The target was glucose-inhibited division protein B from Gammaproteobacteria, possibly a single domain of it.

Target sequence: MKAWTSGLLVLALLGCGDQAPREAPLQMLVADPGSFDGQRVATQGVVRHFEAPLHYWIEDAALNRVELFPREAAAPLLGREVRVVGTFRYAPGVGRSLSLETIRPLAAE

Starting minibinder: SYEELVREAVESGDRELVYRVFDILDYYARMGVLDDETVYKVFQLFLDYFVNNGLENSPEFKKAKERIKKARKALSQ

Folding the sequences together gives this model.
Amino acid sequence: MKAWTSGLLVLALLGCGDQAPREAPLQMLVADPGSFDGQRVATQGVVRHFEAPLHYWIEDAALNRVELFPREAAAPLLGREVRVVGTFRYAPGVGRSLSLETIRPLAAE
Amino acid sequence: SYEELVREAVESGDRELVYRVFDILDYYARMGVLDDETVYKVFQLFLDYFVNNGLENSPEFKKAKERIKKARKALSQ
């Protein structure tokens, strides 16, 4: 009886982990940010920044933008087209951000 | 400089001031007073402000995007 309960708990723990991030182009994150708030997402774009105040964002050709955190993860990829995975946050009056889990260039060179 | 003027406005916490400075620089851009590099830098600051403050439903936001895209294209030639 304990073995069945322990087995169910193990399966429940494995089943509770995040599997694949939700794929969302920047256009979708900008158009309906509330539906992605708090979710792990994957998206792509070009890393841009301002220096004063220092901050980084990812953007597409239509200038849809999501801020990237932490800066230390985004800074090495400045000017590169990247794929990012992270936790998306949106608050009215504050904006859209992504807490980076991974960031990698899409194209070599 | 125009970049410093806009930066002071967006950092002021005074939203009305931001829109007044926007209108002035939009007018200067229409009249050809600003070169493409200045247009690009200035309207990038405005766009960043609008995005970060949830002000993406305004005609000023649309104008800023249009001016950035045009300036970026002109600078890439």

All structures and effects described here came from computational predictions, and none was measured.

## Trial 1: L45→A, K65→H

The L45→A, K65→H form of the binder was predicted to grip the target far less tightly than the starting design, which remained the reference. Binder L45 had packed against target F50, and binder K65 against target L63. Shortening both may have weakened these contacts, but the variant could not be placed reliably.

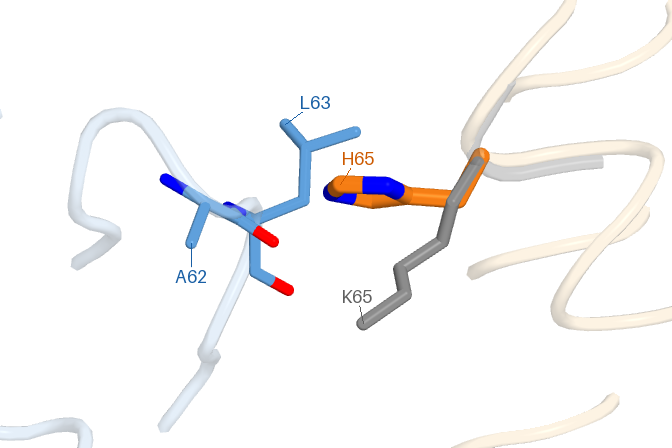
K65→H near target A62 and L63, overlaid on the reference pose, with the old side chain gray, the new one orange and target residues blue. These views use one predicted model apiece and draw its polar contacts as dashes; the description keeps to bonds found in a majority of the models.

## Trial 2: D48→Y, N52→K

For the D48→Y, N52→K variant, expected binding was much stronger, and it became the reference. Binder D48 had touched target F50 and hydrogen-bonded to H55; the tyrosine lay against target P53 and H55 instead. Binder N52 had only grazed the target, whereas lysine formed a salt bridge with target E67, packed against V94 and hydrogen-bonded to the G93 and V94 backbone. Ring packing and charge pairing probably both helped, though neither edit was tested alone.

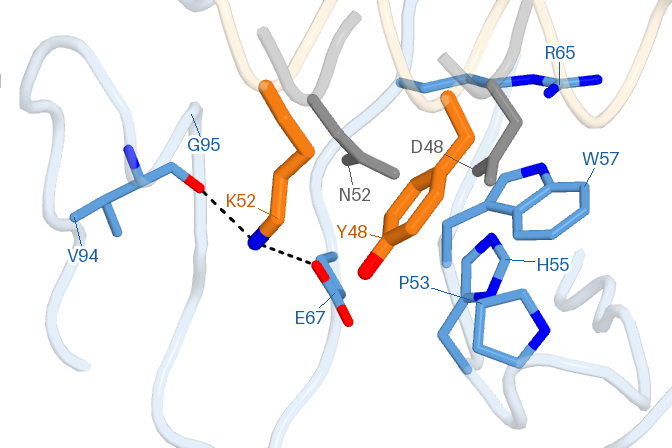
N52→K and D48→Y with target P53, H55, E67 and V94.

## Trial 3: E3→Q, Y48→H, R72→I

E3→Q with Y48→H and R72→I was flagged as probably far looser than the reference, and no dependable pose emerged. Histidine offered target P53 and H55 a smaller ring, and isoleucine could not replace binder R72's salt bridge with target E59. Either might have mattered; binder E3 had only brushed target F50.

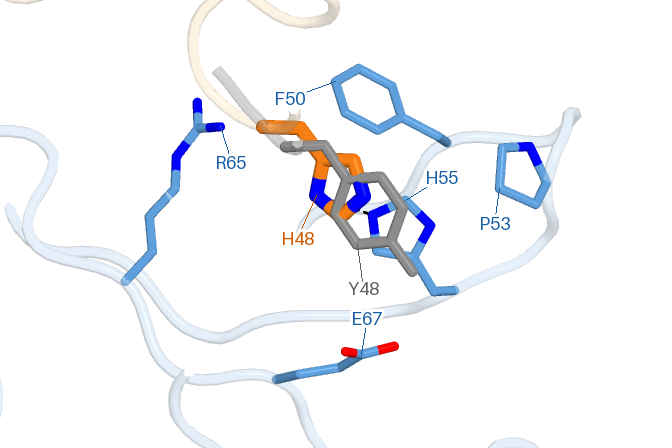
Y48→H among target F50, P53, H55, R65 and E67.

## Trial 4: L45→I, V51→Y, R72→D

The L45→I, V51→Y, R72→D variant was dropped, as it was predicted to bind worse. Binder Y51 gained packing on target G95 and R96 and a hydrogen bond to the R96 backbone. However, binder I45 moved from target F50 to A52, D72 lost the salt bridge to target E59, and binder R7 lost its hydrogen bond to the target A52 backbone. These losses may have outweighed the gains.

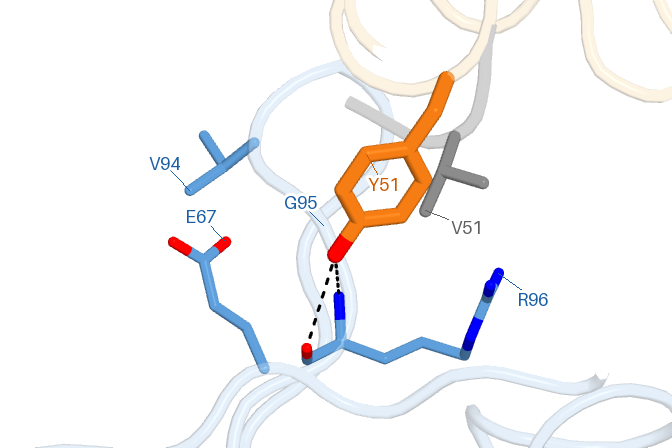
V51→Y beside target V94, G95 and R96.

## Trial 5: E3→F, L45→R, K65→V

Where E3→F, L45→R and K65→V were made, computed affinity slipped sharply. Binder F3 packed against target F50 and A52, and V65 still touched target L63. But binder R45 left target F50 for P53, and binder R7 lost its hold on target A52. A charged side chain plausibly suited this nonpolar patch less than leucine had.

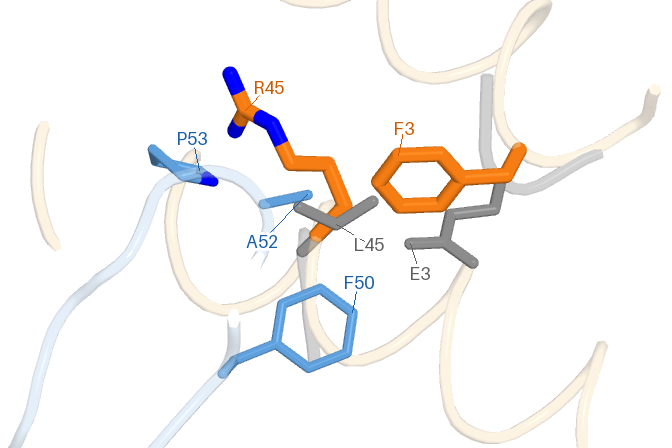
L45→R and E3→F around target F50, A52 and P53.

## Trial 6: K41→R, E56→P

When K41→R and E56→P went into the binder, predicted affinity fell steeply. Arginine kept the lysine's packing on target F50 and added a salt bridge to target E51. Proline, in the loop after the binder's third helix, gave up the salt bridge to target R96. That loss, or a stiffened loop, seemed the likelier cause.

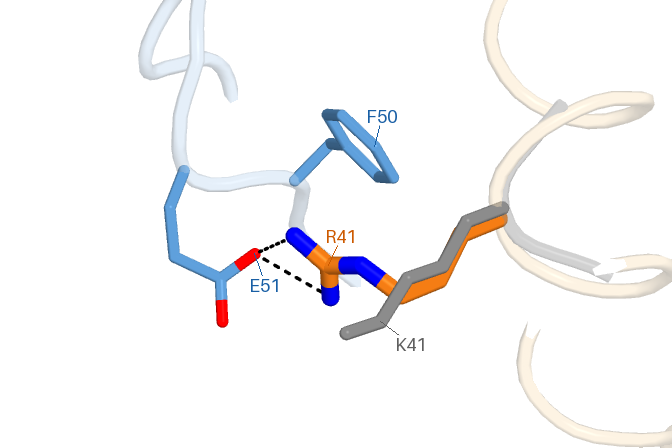
K41→R next to target F50 and E51.

## Trial 7: V51→I

The V51→I form was modelled as gripping the target much more tightly and became the reference. In the binder's third helix, valine had hardly reached target G95 and R96. Isoleucine, one carbon larger, packed against target R65, presumably using the nonpolar stretch of the arginine side chain.

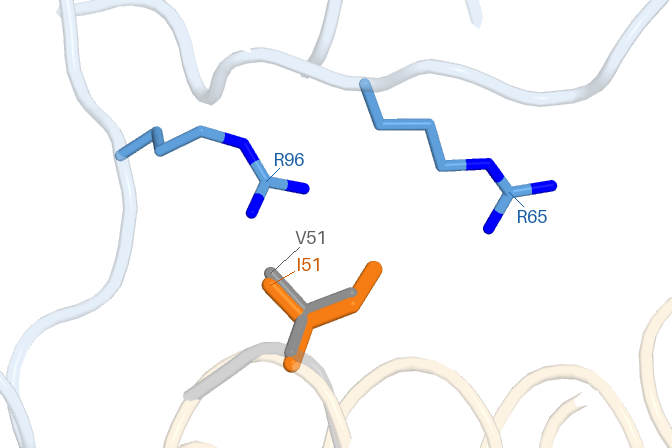
V51→I with target R65 and R96.

## Trial 8: K65→L

For K65→L, expected binding was far weaker than the reference's. Leucine in the binder's fourth helix still packed against target L63, so the local contact did not explain the result. Elsewhere, binder Y48 gained contact with target E67, but binder R7, I51 and K69 lost interactions with target A52, R65 and A62, respectively, suggesting a shift across the interface.

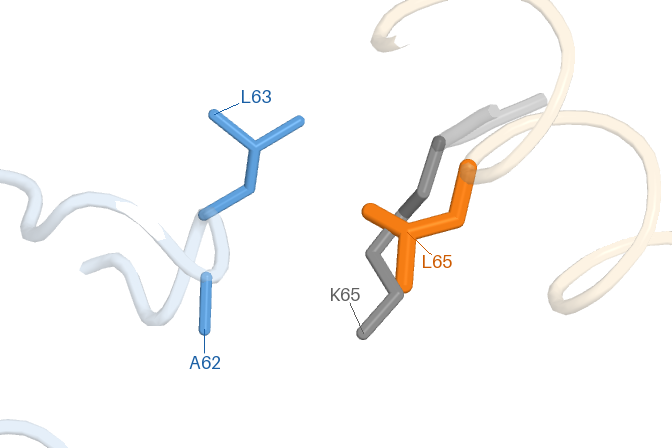
K65→L beside target A62 and L63.

## Trial 9: R7→Y, K52→S, E56→D

R7→Y with K52→S and E56→D was flagged as probably much looser than the reference. Binder D56 kept the salt bridge to target R96. Binder S52 had a backbone hydrogen bond to target V94 but no salt bridge to E67, and binder Y7 lost the hold on target A52. The two lost basic side chains were therefore the main suspects.

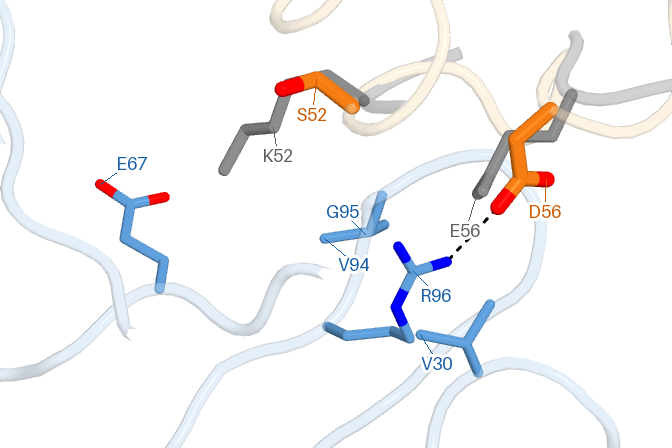
K52→S and E56→D near target E67, V94, G95 and R96.

## Trial 10: L45→M, K52→E

The L45→M, K52→E variant was set aside, with binding predicted to be worse. Binder M45 kept target F50 and also reached A52, while binder R7 lost contact with that alanine. Binder E52 had a backbone hydrogen bond to target V94 but put a negative charge beside target E67, likely turning an attraction into a repulsion.

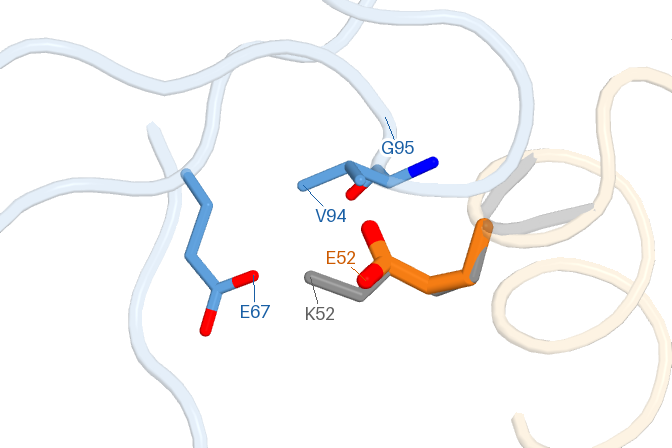
K52→E with target E67, V94 and G95.

## Trial 11: E56→W, I68→D

With E56→W and I68→D, modelled affinity slid a long way. The binder adopted a different pose in which neither new residue made lasting contact. Tryptophan could not replace the salt bridge to target R96, and aspartate was probably a poor partner for target L63, where isoleucine had packed.

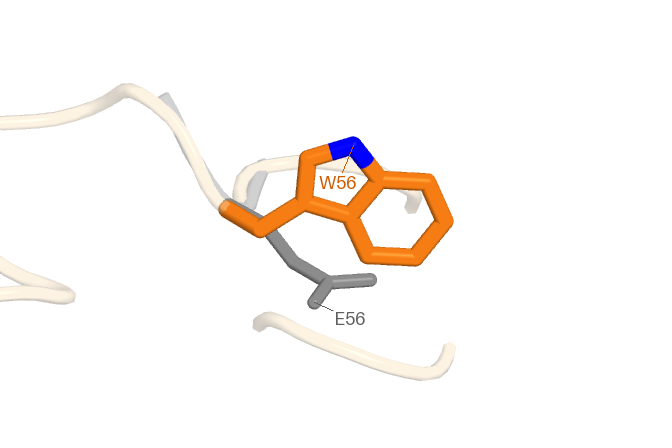
E56→W, with the old binder overlaid on the new pose and no target residue near enough to draw.

## Trial 12: R7→Y, K69→R

Putting R7→Y and K69→R into the binder lowered predicted affinity greatly. Binder Y7 packed against target A52 and P53 but lacked arginine's hydrogen bond to the A52 backbone. Binder R69 kept target L63 and lost A62. Either loss could have contributed, despite a new hydrogen bond from binder K65 to the target A62 backbone.

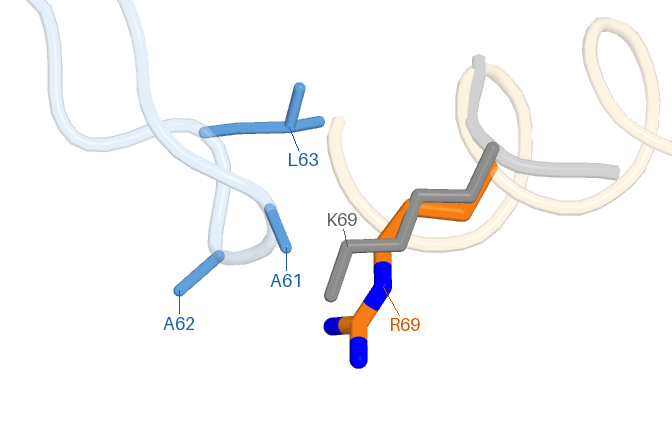
K69→R near target A61, A62 and L63.

## Trial 13: Q44→K, Y48→L, K65→F

The Q44→K, Y48→L, K65→F form was predicted to grip far less tightly. The pose changed, and none of the three kept a stable contact. Binder Q44 had packed against target F50 and W57 and hydrogen-bonded to R65, which may have repelled a lysine. The contacts of binder Y48 and K65 also vanished, so no single edit could be blamed.

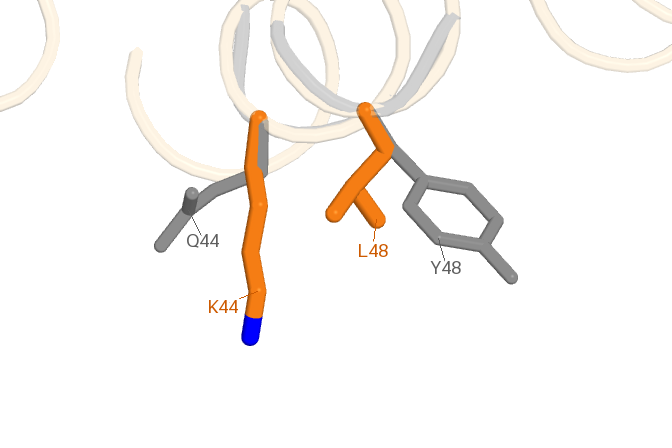
Q44→K and Y48→L, with the old binder overlaid on the new pose and no target residue within drawing range.

## Trial 14: R7→E

For R7→E, expected binding was weaker than the reference's. From the binder's first helix, arginine had packed against target A52 and hydrogen-bonded to its backbone. Glutamate, shorter and unable to donate that bond, scarcely reached A52. This lone edit suggested that the arginine's contact was useful.

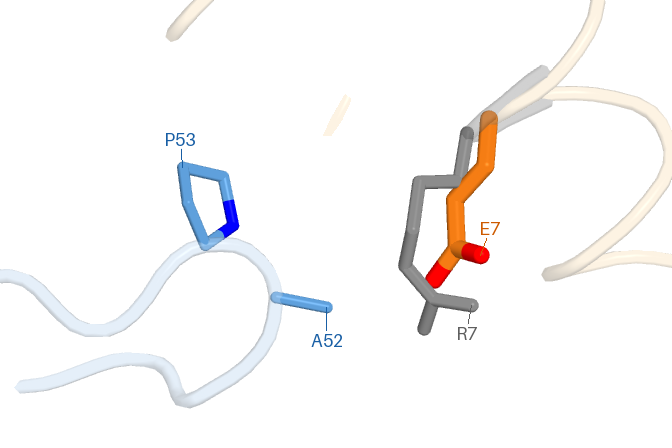
R7→E beside target A52 and P53.

## Trial 15: E56→W, R72→D

E56→W with R72→D was flagged as probably far looser, and the complex could not be modelled with confidence. The edits removed the binder's partners for target R96 and E59. Binder R72 had sat near the like charges of target R48 and R65, but reversing its charge evidently did not make up for the combined losses.

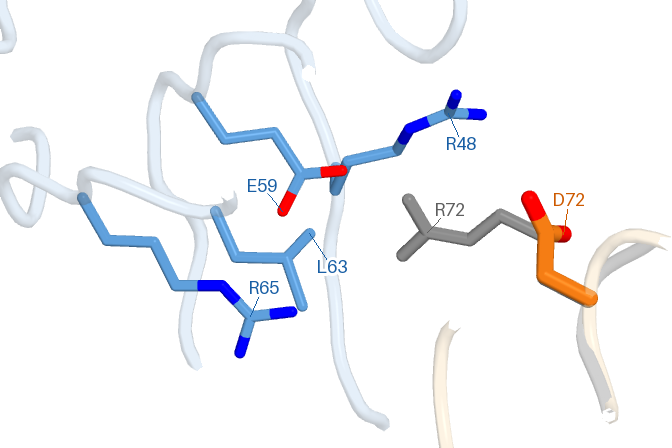
R72→D overlaid on the reference pose, with target R48, E59, L63 and R65.

## Trial 16: Y27→A, Q44→E, S76→A

The Y27→A, Q44→E, S76→A variant was kept as the new reference, with binding predicted to be better. Binder E44 preserved the packing on target F50 and W57 and replaced the hydrogen bond to target R65 with a salt bridge. Binder Y48 also gained contact with target E67. Binder positions 27 and 76 made no consistent contact before or after, so the charge pair was the likeliest cause, though it was not isolated.

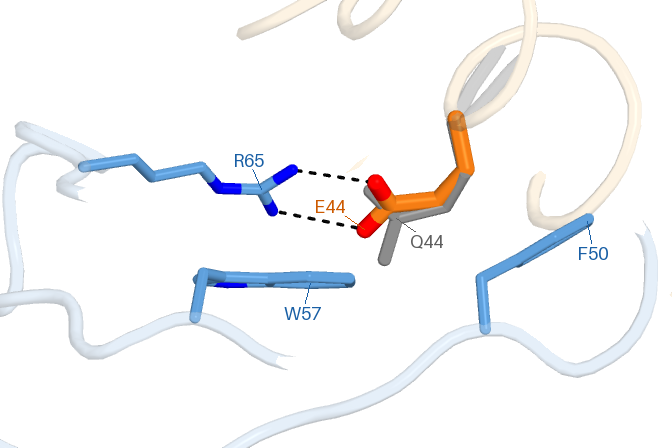
Q44→E with target F50, W57 and R65.

## Trial 17: E44→V

Where E44→V was made, computed affinity dropped sharply, and no reliable pose was found. Valine could not pair with target R65 and was probably too short to preserve the packing on target F50 and W57.

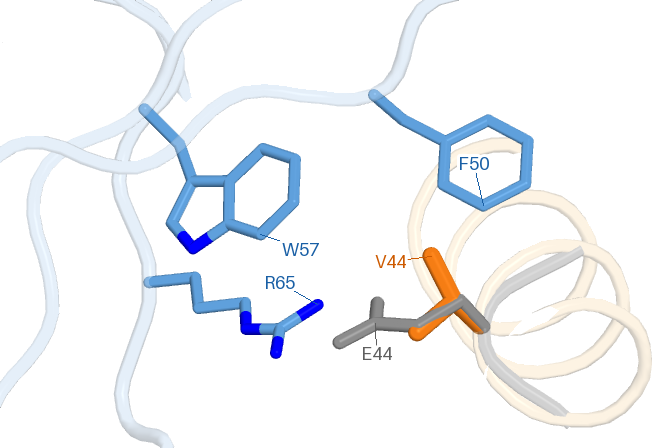
E44→V overlaid on the reference pose, with target F50, W57 and R65.

## Final design

The best design came from trial 16 and carried Y27→A, Q44→E, D48→Y, V51→I, N52→K and S76→A. It was predicted to bind far better than the start, with a confidently modelled interface.

Final sequence: SYEELVREAVESGDRELVYRVFDILDAYARMGVLDDETVYKVFELFLYYFIKNGLENSPEFKKAKERIKKARKALAQ

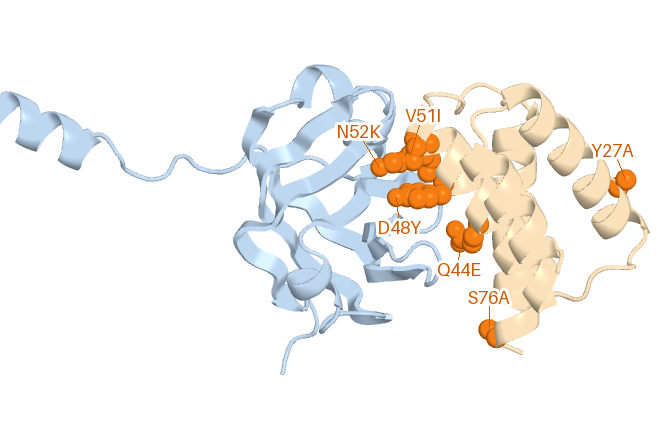
The final complex, with the target pale blue, the binder pale orange and side chains changed from the start as orange spheres.

## What the predictions favored

The binder's third helix carried much of the interface. The predictions favored glutamate at 44 and isoleucine at 51 against target R65, leucine at 45 against target F50, tyrosine at 48 against target P53, H55 and E67, and lysine at 52 paired with target E67.

Around this helix, they favored keeping binder R7 on the target A52 backbone, an acidic residue at binder 56 for target R96, and binder R72 for target E59. Binder K65, I68 and K69 covered the target's A62–L63 loop-to-strand segment.

Single edits argued against binder E7, V44 and L65. Combined edits argued, less firmly, against an acid at binder 52, 68 or 72, a base at 44 or 45, and loss of the charge at 56. New contacts often failed to help when established ones were lost alongside them.